# Mutating an antibody Fv against a PemK/MazF family toxin

The target is a type II toxin-antitoxin system PemK/MazF family toxin from Hymenobacter sp. CCM 8763.

Target sequence: MVVGTLVRSPVPDTTPPKFKFWVIIGFADEGAEMGVVYLNTQPNAFIQRNPVLAALQMPVRHDARNLVDYDCYADCTELKRKSTAAIQQQLADEPAFVRGILEPAELAVLQAALRTSPKISPRDKKRFGIW

Starting Fv: VH: EVQLLESGGGLVQPGGSLRLSCAASGFTISNYEMSWVRQAPGKGLELVSDILNKWLGSATYYSDSVKDRFTISRDDSKNTLYLQMNSLRAEDTAVYYCTVDKYGYGSYWGQGTLVTVSS VL: DIQLTQSPSSLSASVGDRVTITCRASQSIIIDPNSVLHWYQQKPGKAPKLLIYRVSNLQSGVPSRFSGSGSGTDFTLTISSLQPEDFATYYCQHYELLGTTFGGGTKVEIK

Folding the sequences together gives this model.
Amino acid sequence: MVVGTLVRSPVPDTTPPKFKFWVIIGFADEGAEMGVVYLNTQPNAFIQRNPVLAALQMPVRHDARNLVDYDCYADCTELKRKSTAAIQQQLADEPAFVRGILEPAELAVLQAALRTSPKISPRDKKRFGIW
Amino acid sequence: EVQLLESGGGLVQPGGSLRLSCAASGFTISNYEMSWVRQAPGKGLELVSDILNKWLGSATYYSDSVKDRFTISRDDSKNTLYLQMNSLRAEDTAVYYCTVDKYGYGSYWGQGTLVTVSS
Amino acid sequence: DIQLTQSPSSLSASVGDRVTITCRASQSIIIDPNSVLHWYQQKPGKAPKLLIYRVSNLQSGVPSRFSGSGSGTDFTLTISSLQPEDFATYYCQHYELLGTTFGGGTKVEIK
Repeated sequence: MVVGTLVRSPVPDTTPPKFKFWVIIGFADEGAEMGVVYLNTQPNAFIQRNPVLAALQMPVRHDARNLVDYDCYADCTELKRKSTAAIQQQLADEPAFVRGILEPAELAVLQAALRTSPKISPRDKKRFGIW
Repeated sequence: EVQLLESGGGLVQPGGSLRLSCAASGFTISNYEMSWVRQAPGKGLELVSDILNKWLGSATYYSDSVKDRFTISRDDSKNTLYLQMNSLRAEDTAVYYCTVDKYGYGSYWGQGTLVTVSS
Repeated sequence: DIQLTQSPSSLSASVGDRVTITCRASQSIIIDPNSVLHWYQQKPGKAPKLLIYRVSNLQSGVPSRFSGSGSGTDFTLTISSLQPEDFATYYCQHYELLGTTFGGGTKVEIK
């Protein structure tokens, strides 16, 4: 698993728990923890009404690579944390959850947006290598 | 190769009970959403019950028509899905299909087992 | 819960005809990983078989004469040139975690 890997998997931390597309942005604690960005079909109404948060919804387009099933927005307002060991086990059980890897230019767009997010602490930006 | 083999159907009187089984092969059932879907003679398809994959907490769902009478479960060691049907009624007469969903990419269906509830 | 209304409920057609079946949702369906529309084919005495997944994608082994389209509340299944083996009942499904629903079906019969 590398930075820029795009995954479609069940995630337990949403309400209700559901399938999400997400992208690995960085690793912390000698690789024990990963920071990820969730993708949505559309930003929610709260995000849409806040210009700062709306500016952090970065397009991820469906194309021939089939990384996503449809056009999405990466929610670069937040960085979600996942256990690397837990994800490694899930992907060993179901390798098809990995969709591919973003191009470096696409990843850089997400990282740049995350650097400007007021909802991510400077410490977390540094820990996950998006400073 | 994915295979689903339902069993346990038959003739039962109103108020009786049956347990349906669905033996799965070619995949690990706890990794997938599994369902029971029924079809009354000459009628359409109706969801009976769902159980989600292990990563979604194996949460269960029941249609209103069977809630509190039917119980979905699975035995991971036997790779088998069950439907316990209690307090059966004439309107429960149907072919019962076991299905597995491919993570939102559609379902594979077994051949079904007939349940007839009649005096 | 989203209700699906299929139309027509039945139709008669000849081999070679273009057939269009509609599925209308009671509310707009926003397609995402957890909410999608599929189409199934069912022949008498057989289990339903996946035909089209995620609105417009053909399942492996399905002939290219089948196609799906739609968004919002209106979805269609089209058979461009009906063949003898296509006489069956077709169901749309709204897949949703913990709440899948089916249309009432459309029976396609030989004229």

All structures here are predicted, and the binding outcomes are computed from them rather than measured.

## H:Y103R and H:Y105G

This double mutation scores far below the template, the best design so far and at this point the starting Fv. (H: and L: mark the heavy and light chains, each numbered sequentially; residues without a prefix belong to the target.)

Both tyrosines lie in CDR-H3. H:Tyr103 packs against Phe19, Glu94 and Phe97, hydrogen-bonds to Glu94, and reaches Arg8 with a backbone hydrogen bond. H:Tyr105 rests against Arg8 and Asp69 and hydrogen-bonds to Asp69 and Arg99. The variant has no reliable binding pose. Losing both rings probably costs packing and polar contacts together, though the two effects cannot be separated.

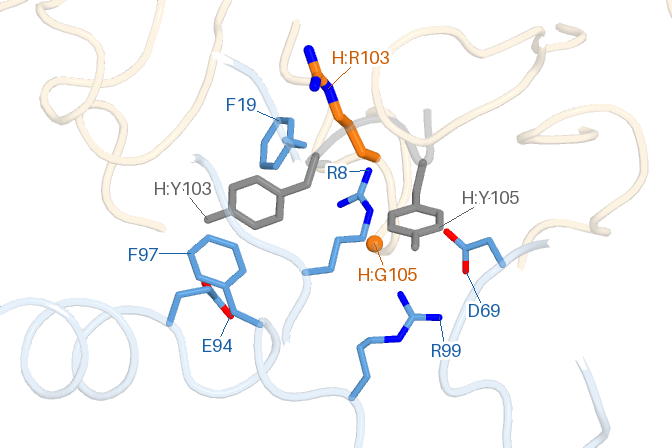
H:Y103R and H:Y105G superimposed on the template's pose near Arg8, Phe19, Asp69 and Glu94, with old side chains gray, new ones orange and target residues blue. Throughout, dashed lines are the polar contacts of just the one model drawn; the text follows the consensus of the predictions, so the two can differ.

## H:Y105R and L:D32L

With these two mutations, the Fv ranks much lower than the template. Arginine could in principle pair with Asp69, as the tyrosine hydroxyl does, but it also brings a broad, positive group toward Arg8 and Arg99. L:Asp32, in CDR-L1, only grazes Thr41 and Tyr70, and leucine removes its charge. No dependable pose emerges, and either change could be responsible.

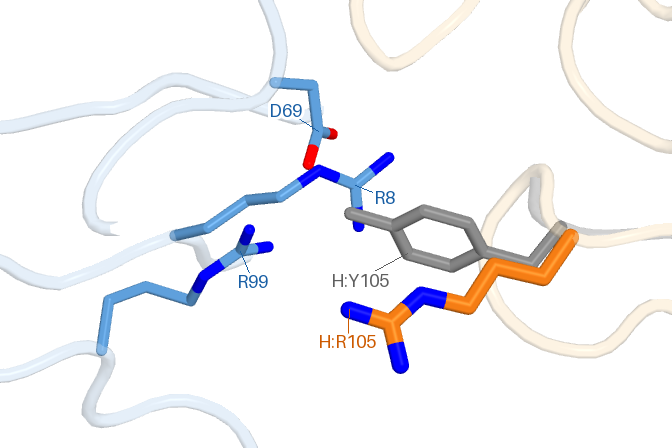
H:Y105R superimposed on the template's pose, with Arg8, Asp69 and Arg99.

## H:Y103G

H:Y103G alone is predicted to diminish binding. Glycine keeps a backbone that could bond to Arg8, but offers nothing to Phe19, Glu94 or Phe97, and it makes the loop more flexible. The complex is no longer modelled with confidence, suggesting that the tyrosine side chain helps seat CDR-H3.

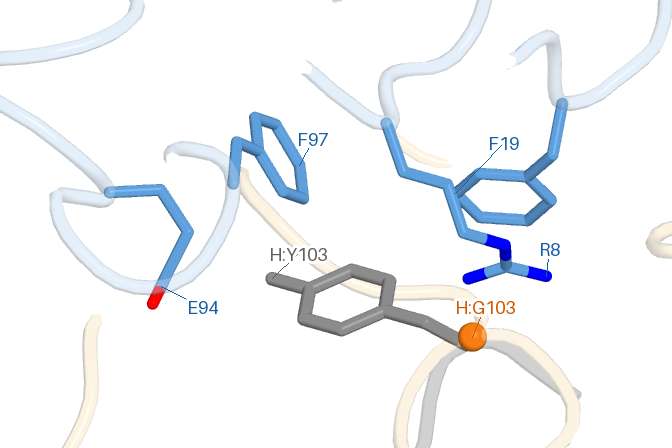
H:Y103G with Arg8, Phe19, Glu94 and Phe97.

## H:Y105E

The H:Y105E variant falls far below the template in score. Glutamate might seem suited to Arg8 and Arg99, but the tyrosine it replaces also bonds to Asp69. Repulsion between the two carboxylates is a plausible cause, although the uncertain pose cannot confirm it.

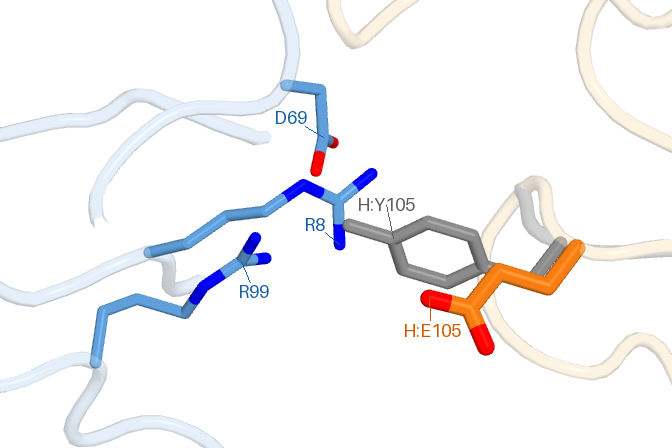
H:Y105E placed on the template's pose, among Arg8, Asp69 and Arg99.

## H:L56P

Proline at this CDR-H2 position is predicted to diminish binding sharply. H:Leu56 lies against Pro10, Pro17, Lys18 and Phe19, a largely nonpolar surface that suits a branched hydrocarbon. Proline reaches less far and restricts the backbone, and either property could explain why the variant finds no clear pose.

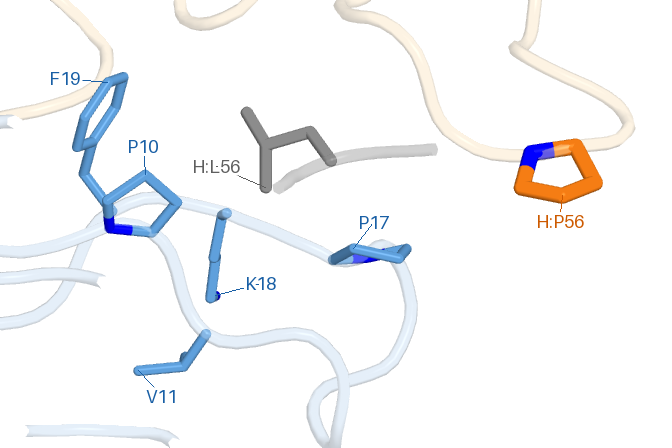
H:L56P overlaid on the template's pose, beside Pro10, Pro17, Lys18 and Phe19.

## H:Y32W

H:Y32W ranks far lower than the template. In CDR-H1, H:Tyr32 hydrogen-bonds to Glu94. Tryptophan can also donate a hydrogen bond, but from a larger ring system and at a different angle. The variant cannot be placed reliably on the target, perhaps because the extra bulk fits poorly here.

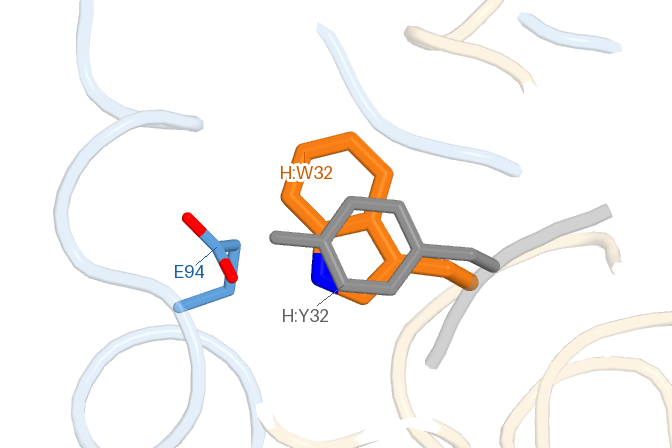
H:Y32W beside Glu94.

## H:Y105K and L:R54I

Together, these mutations score below the template. Both touch the contacts with Asp69: H:Tyr105 hydrogen-bonds to it, while L:Arg54 in CDR-L2 packs against it and forms a salt bridge. Lysine could supply a replacement charge, whereas isoleucine has no polar group to offer. With the pose uncertain, there is no evidence that a new bridge forms, and neither mutation can be blamed alone.

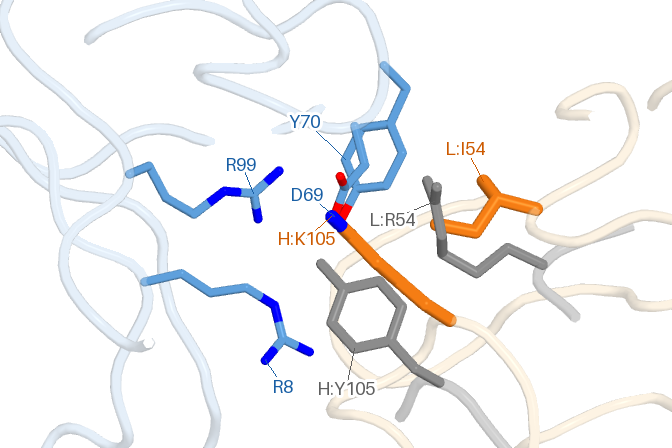
H:Y105K and L:R54I with Arg8, Asp69, Tyr70 and Arg99.

## H:K54N and L:D32M

A large drop in rank follows this pair of mutations. H:Lys54 in CDR-H2 forms a salt bridge with Asp93, which the shorter, neutral asparagine cannot reproduce. Methionine replaces the light contact of L:Asp32 with Thr41 and Tyr70, and no convincing pose results. The lost bridge is a likely cost, but this is also the second variant with a nonpolar residue at L:32 to rank far lower.

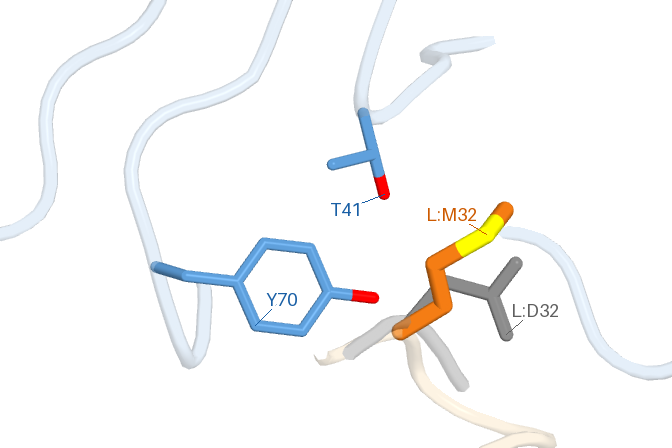
L:D32M overlaid on the template's pose, near Thr41 and Tyr70.

## H:I29F

The H:I29F variant scores far below the template. H:Ile29, in CDR-H1, makes no consistent contact with the target, so interface contacts do not explain the result or the loss of a reliable pose. This position often faces inward to support the loop, and a larger ring may disturb that support.

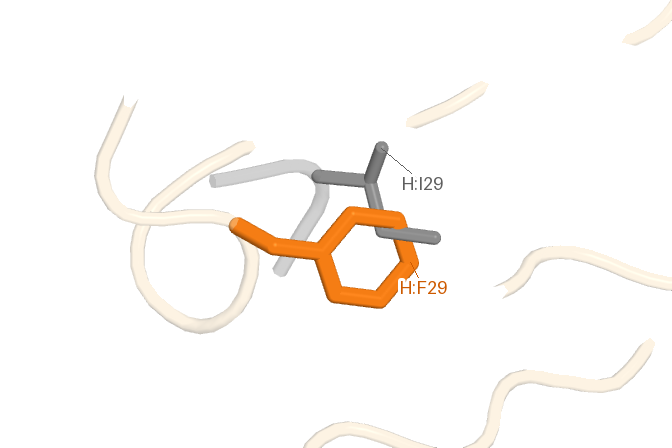
H:I29F, with no target residue close enough to be drawn.

## H:W55F

Exchanging this tryptophan for phenylalanine is predicted to diminish binding greatly. H:Trp55 in CDR-H2 spans Pro10 and the helical residues Gln90, Asp93 and Phe97. Phenylalanine remains aromatic but covers less area, and the variant has no well-defined pose. The site appears to need the breadth of the indole.

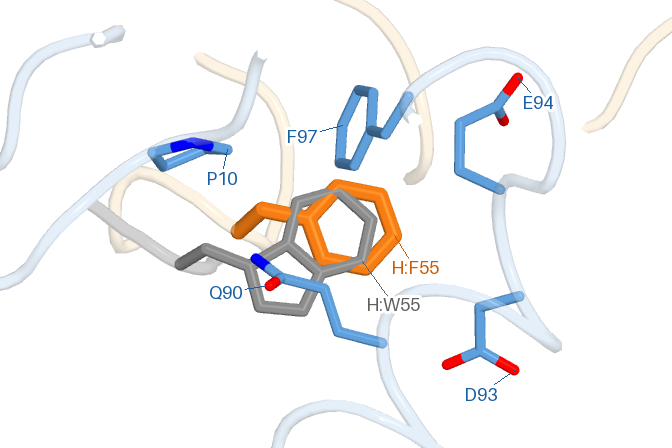
H:W55F with Pro10, Gln90, Asp93, Glu94 and Phe97.

## H:Y32K

H:Y32K ranks higher and becomes the new template. The tyrosine's hydrogen bond to Glu94 disappears, and lysine makes no persistent target contact. H:Leu56 also loses its packing on Lys18, as does L:Ile31 on Tyr70, so the contacts do not account for the gain. Considering the tryptophan result, a slender, flexible side chain may simply fit better, and its positive charge may be welcome near Glu94.

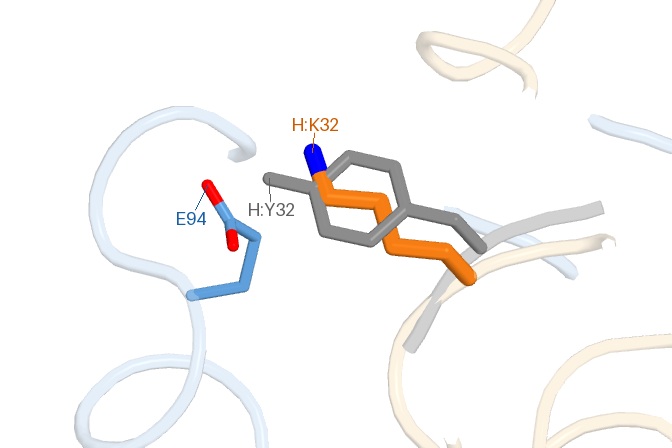
H:Y32K near Glu94.

## L:L98R

Adding L:L98R is predicted to boost binding, and it is carried forward with H:Y32K. L:Leu98 in CDR-L3 has no regular contact with the target. Arginine reaches a target loop, where it packs against Pro16 and hydrogen-bonds to the backbone of Pro17. H:Leu56 also regains its contact with Lys18. Arginine probably suits this site because its long stem can lie along a proline ring while its tip donates a hydrogen bond to a carbonyl.

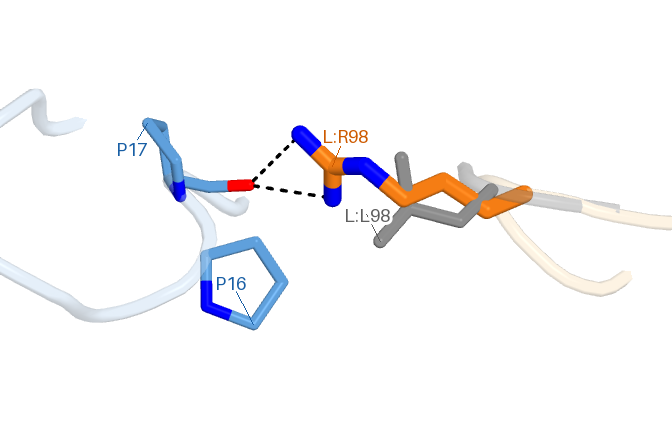
L:L98R with Pro16 and Pro17.

## H:Y105K and L:R54N

This variant scores above the template, and both mutations are kept. H:Lys105 gives up the tyrosine's packing and hydrogen bonds for a salt bridge to Asp69, despite lying near the like charge of Arg99. L:Asn54 packs on Tyr70, no longer contacting Asp69 as the arginine does. In effect, the salt bridge passes from the light chain to the heavy chain.

Nearby contacts shift too. H:Asn31 gains a hydrogen bond to Glu94, and H:Glu33 now packs on Phe19. H:Tyr103 leaves Phe19, loses its backbone bond to Arg8 and settles against Ala96.

The same lysine ranks lower in the earlier pairing with L:R54I. A small polar neighbor may suit it better than isoleucine, but the template has also gained two mutations since then, so no single change can take the credit.

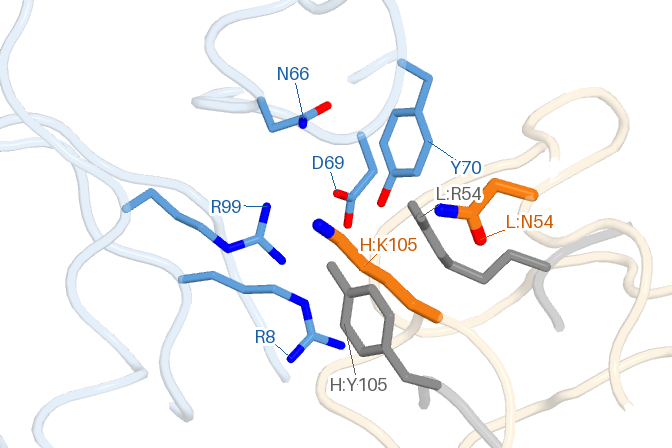
H:Y105K and L:R54N with Arg8, Asn66, Asp69, Tyr70 and Arg99.

## H:Y103F

Against the updated template, H:Y103F ranks lower and is not kept. H:Tyr103 now packs on Glu94 and Ala96, with a hydrogen bond to Glu94 and another from its backbone to Arg99. Phenylalanine retains that packing and adds Phe19 and Phe97, while its backbone bonds to Arg8 instead. Without a hydroxyl, however, it loses the bond to Glu94, which seems to matter more than the added nonpolar contact.

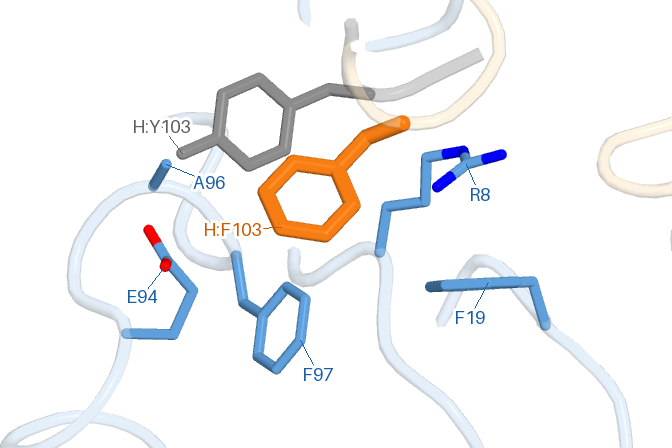
H:Y103F with Arg8, Phe19, Glu94, Ala96 and Phe97.

## H:Y103G on the updated template

Glycine at H:103 again scores below the template. The tyrosine's contacts with Glu94, Ala96 and Arg99 give way to a faint touch on Arg8. H:Lys32 gains a salt bridge to Glu94, but H:Asn31 loses its bond to that residue, H:Glu33 leaves Phe19 and H:Leu56 leaves Lys18. The tyrosine thus appears to organize neighboring contacts as well as making its own.

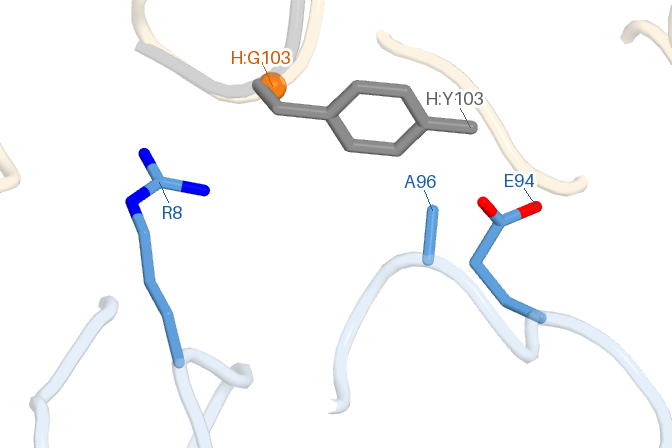
H:Y103G with Arg8, Glu94 and Ala96.

## What the target wants from a binder

The best design combines H:Y32K, H:Y105K, L:R54N and L:L98R. It ranks far higher than the starting Fv and has a confidently predicted interface.

Final Fv: VH: EVQLLESGGGLVQPGGSLRLSCAASGFTISNKEMSWVRQAPGKGLELVSDILNKWLGSATYYSDSVKDRFTISRDDSKNTLYLQMNSLRAEDTAVYYCTVDKYGKGSYWGQGTLVTVSS VL: DIQLTQSPSSLSASVGDRVTITCRASQSIIIDPNSVLHWYQQKPGKAPKLLIYNVSNLQSGVPSRFSGSGSGTDFTLTISSLQPEDFATYYCQHYELRGTTFGGGTKVEIK

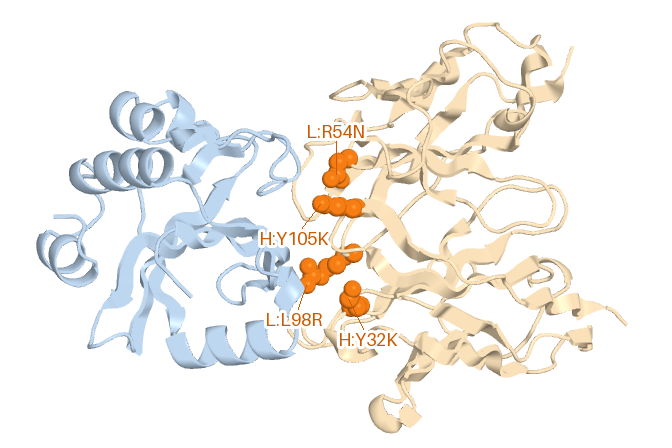
The final complex, with the target pale blue, the binder pale orange and side chains that differ from the start as orange spheres.

The predictions favor broad nonpolar coverage of Pro10, Phe19 and Phe97, supplied by tryptophan at H:55 and leucine at H:56. At H:103 they favor tyrosine, whose ring packs while its hydroxyl can bond to Glu94. The light chain adds contacts at positions left untested: L:Pro33, L:Asn34 and L:Leu97 surround Phe19, and L:Ile31 meets Thr41 and Tyr70.

Around this core, the modelled interface pairs lysines with acids, H:Lys54 with Asp93 and H:Lys105 with Asp69, the latter favored only in a design that also has asparagine at L:54. Arginine at L:98 extends the interface to Pro16 and Pro17, and lysine is preferred at H:32 even without a lasting contact.

The predictions argue against bulkier rings at H:29 and H:32, a smaller ring at H:55, proline at H:56, glutamate at H:105, and loss of the ring or hydroxyl at H:103. Nonpolar residues at L:32 and L:54, and removal of the charge at H:54, also look unfavorable, though those changes appear only in pairs.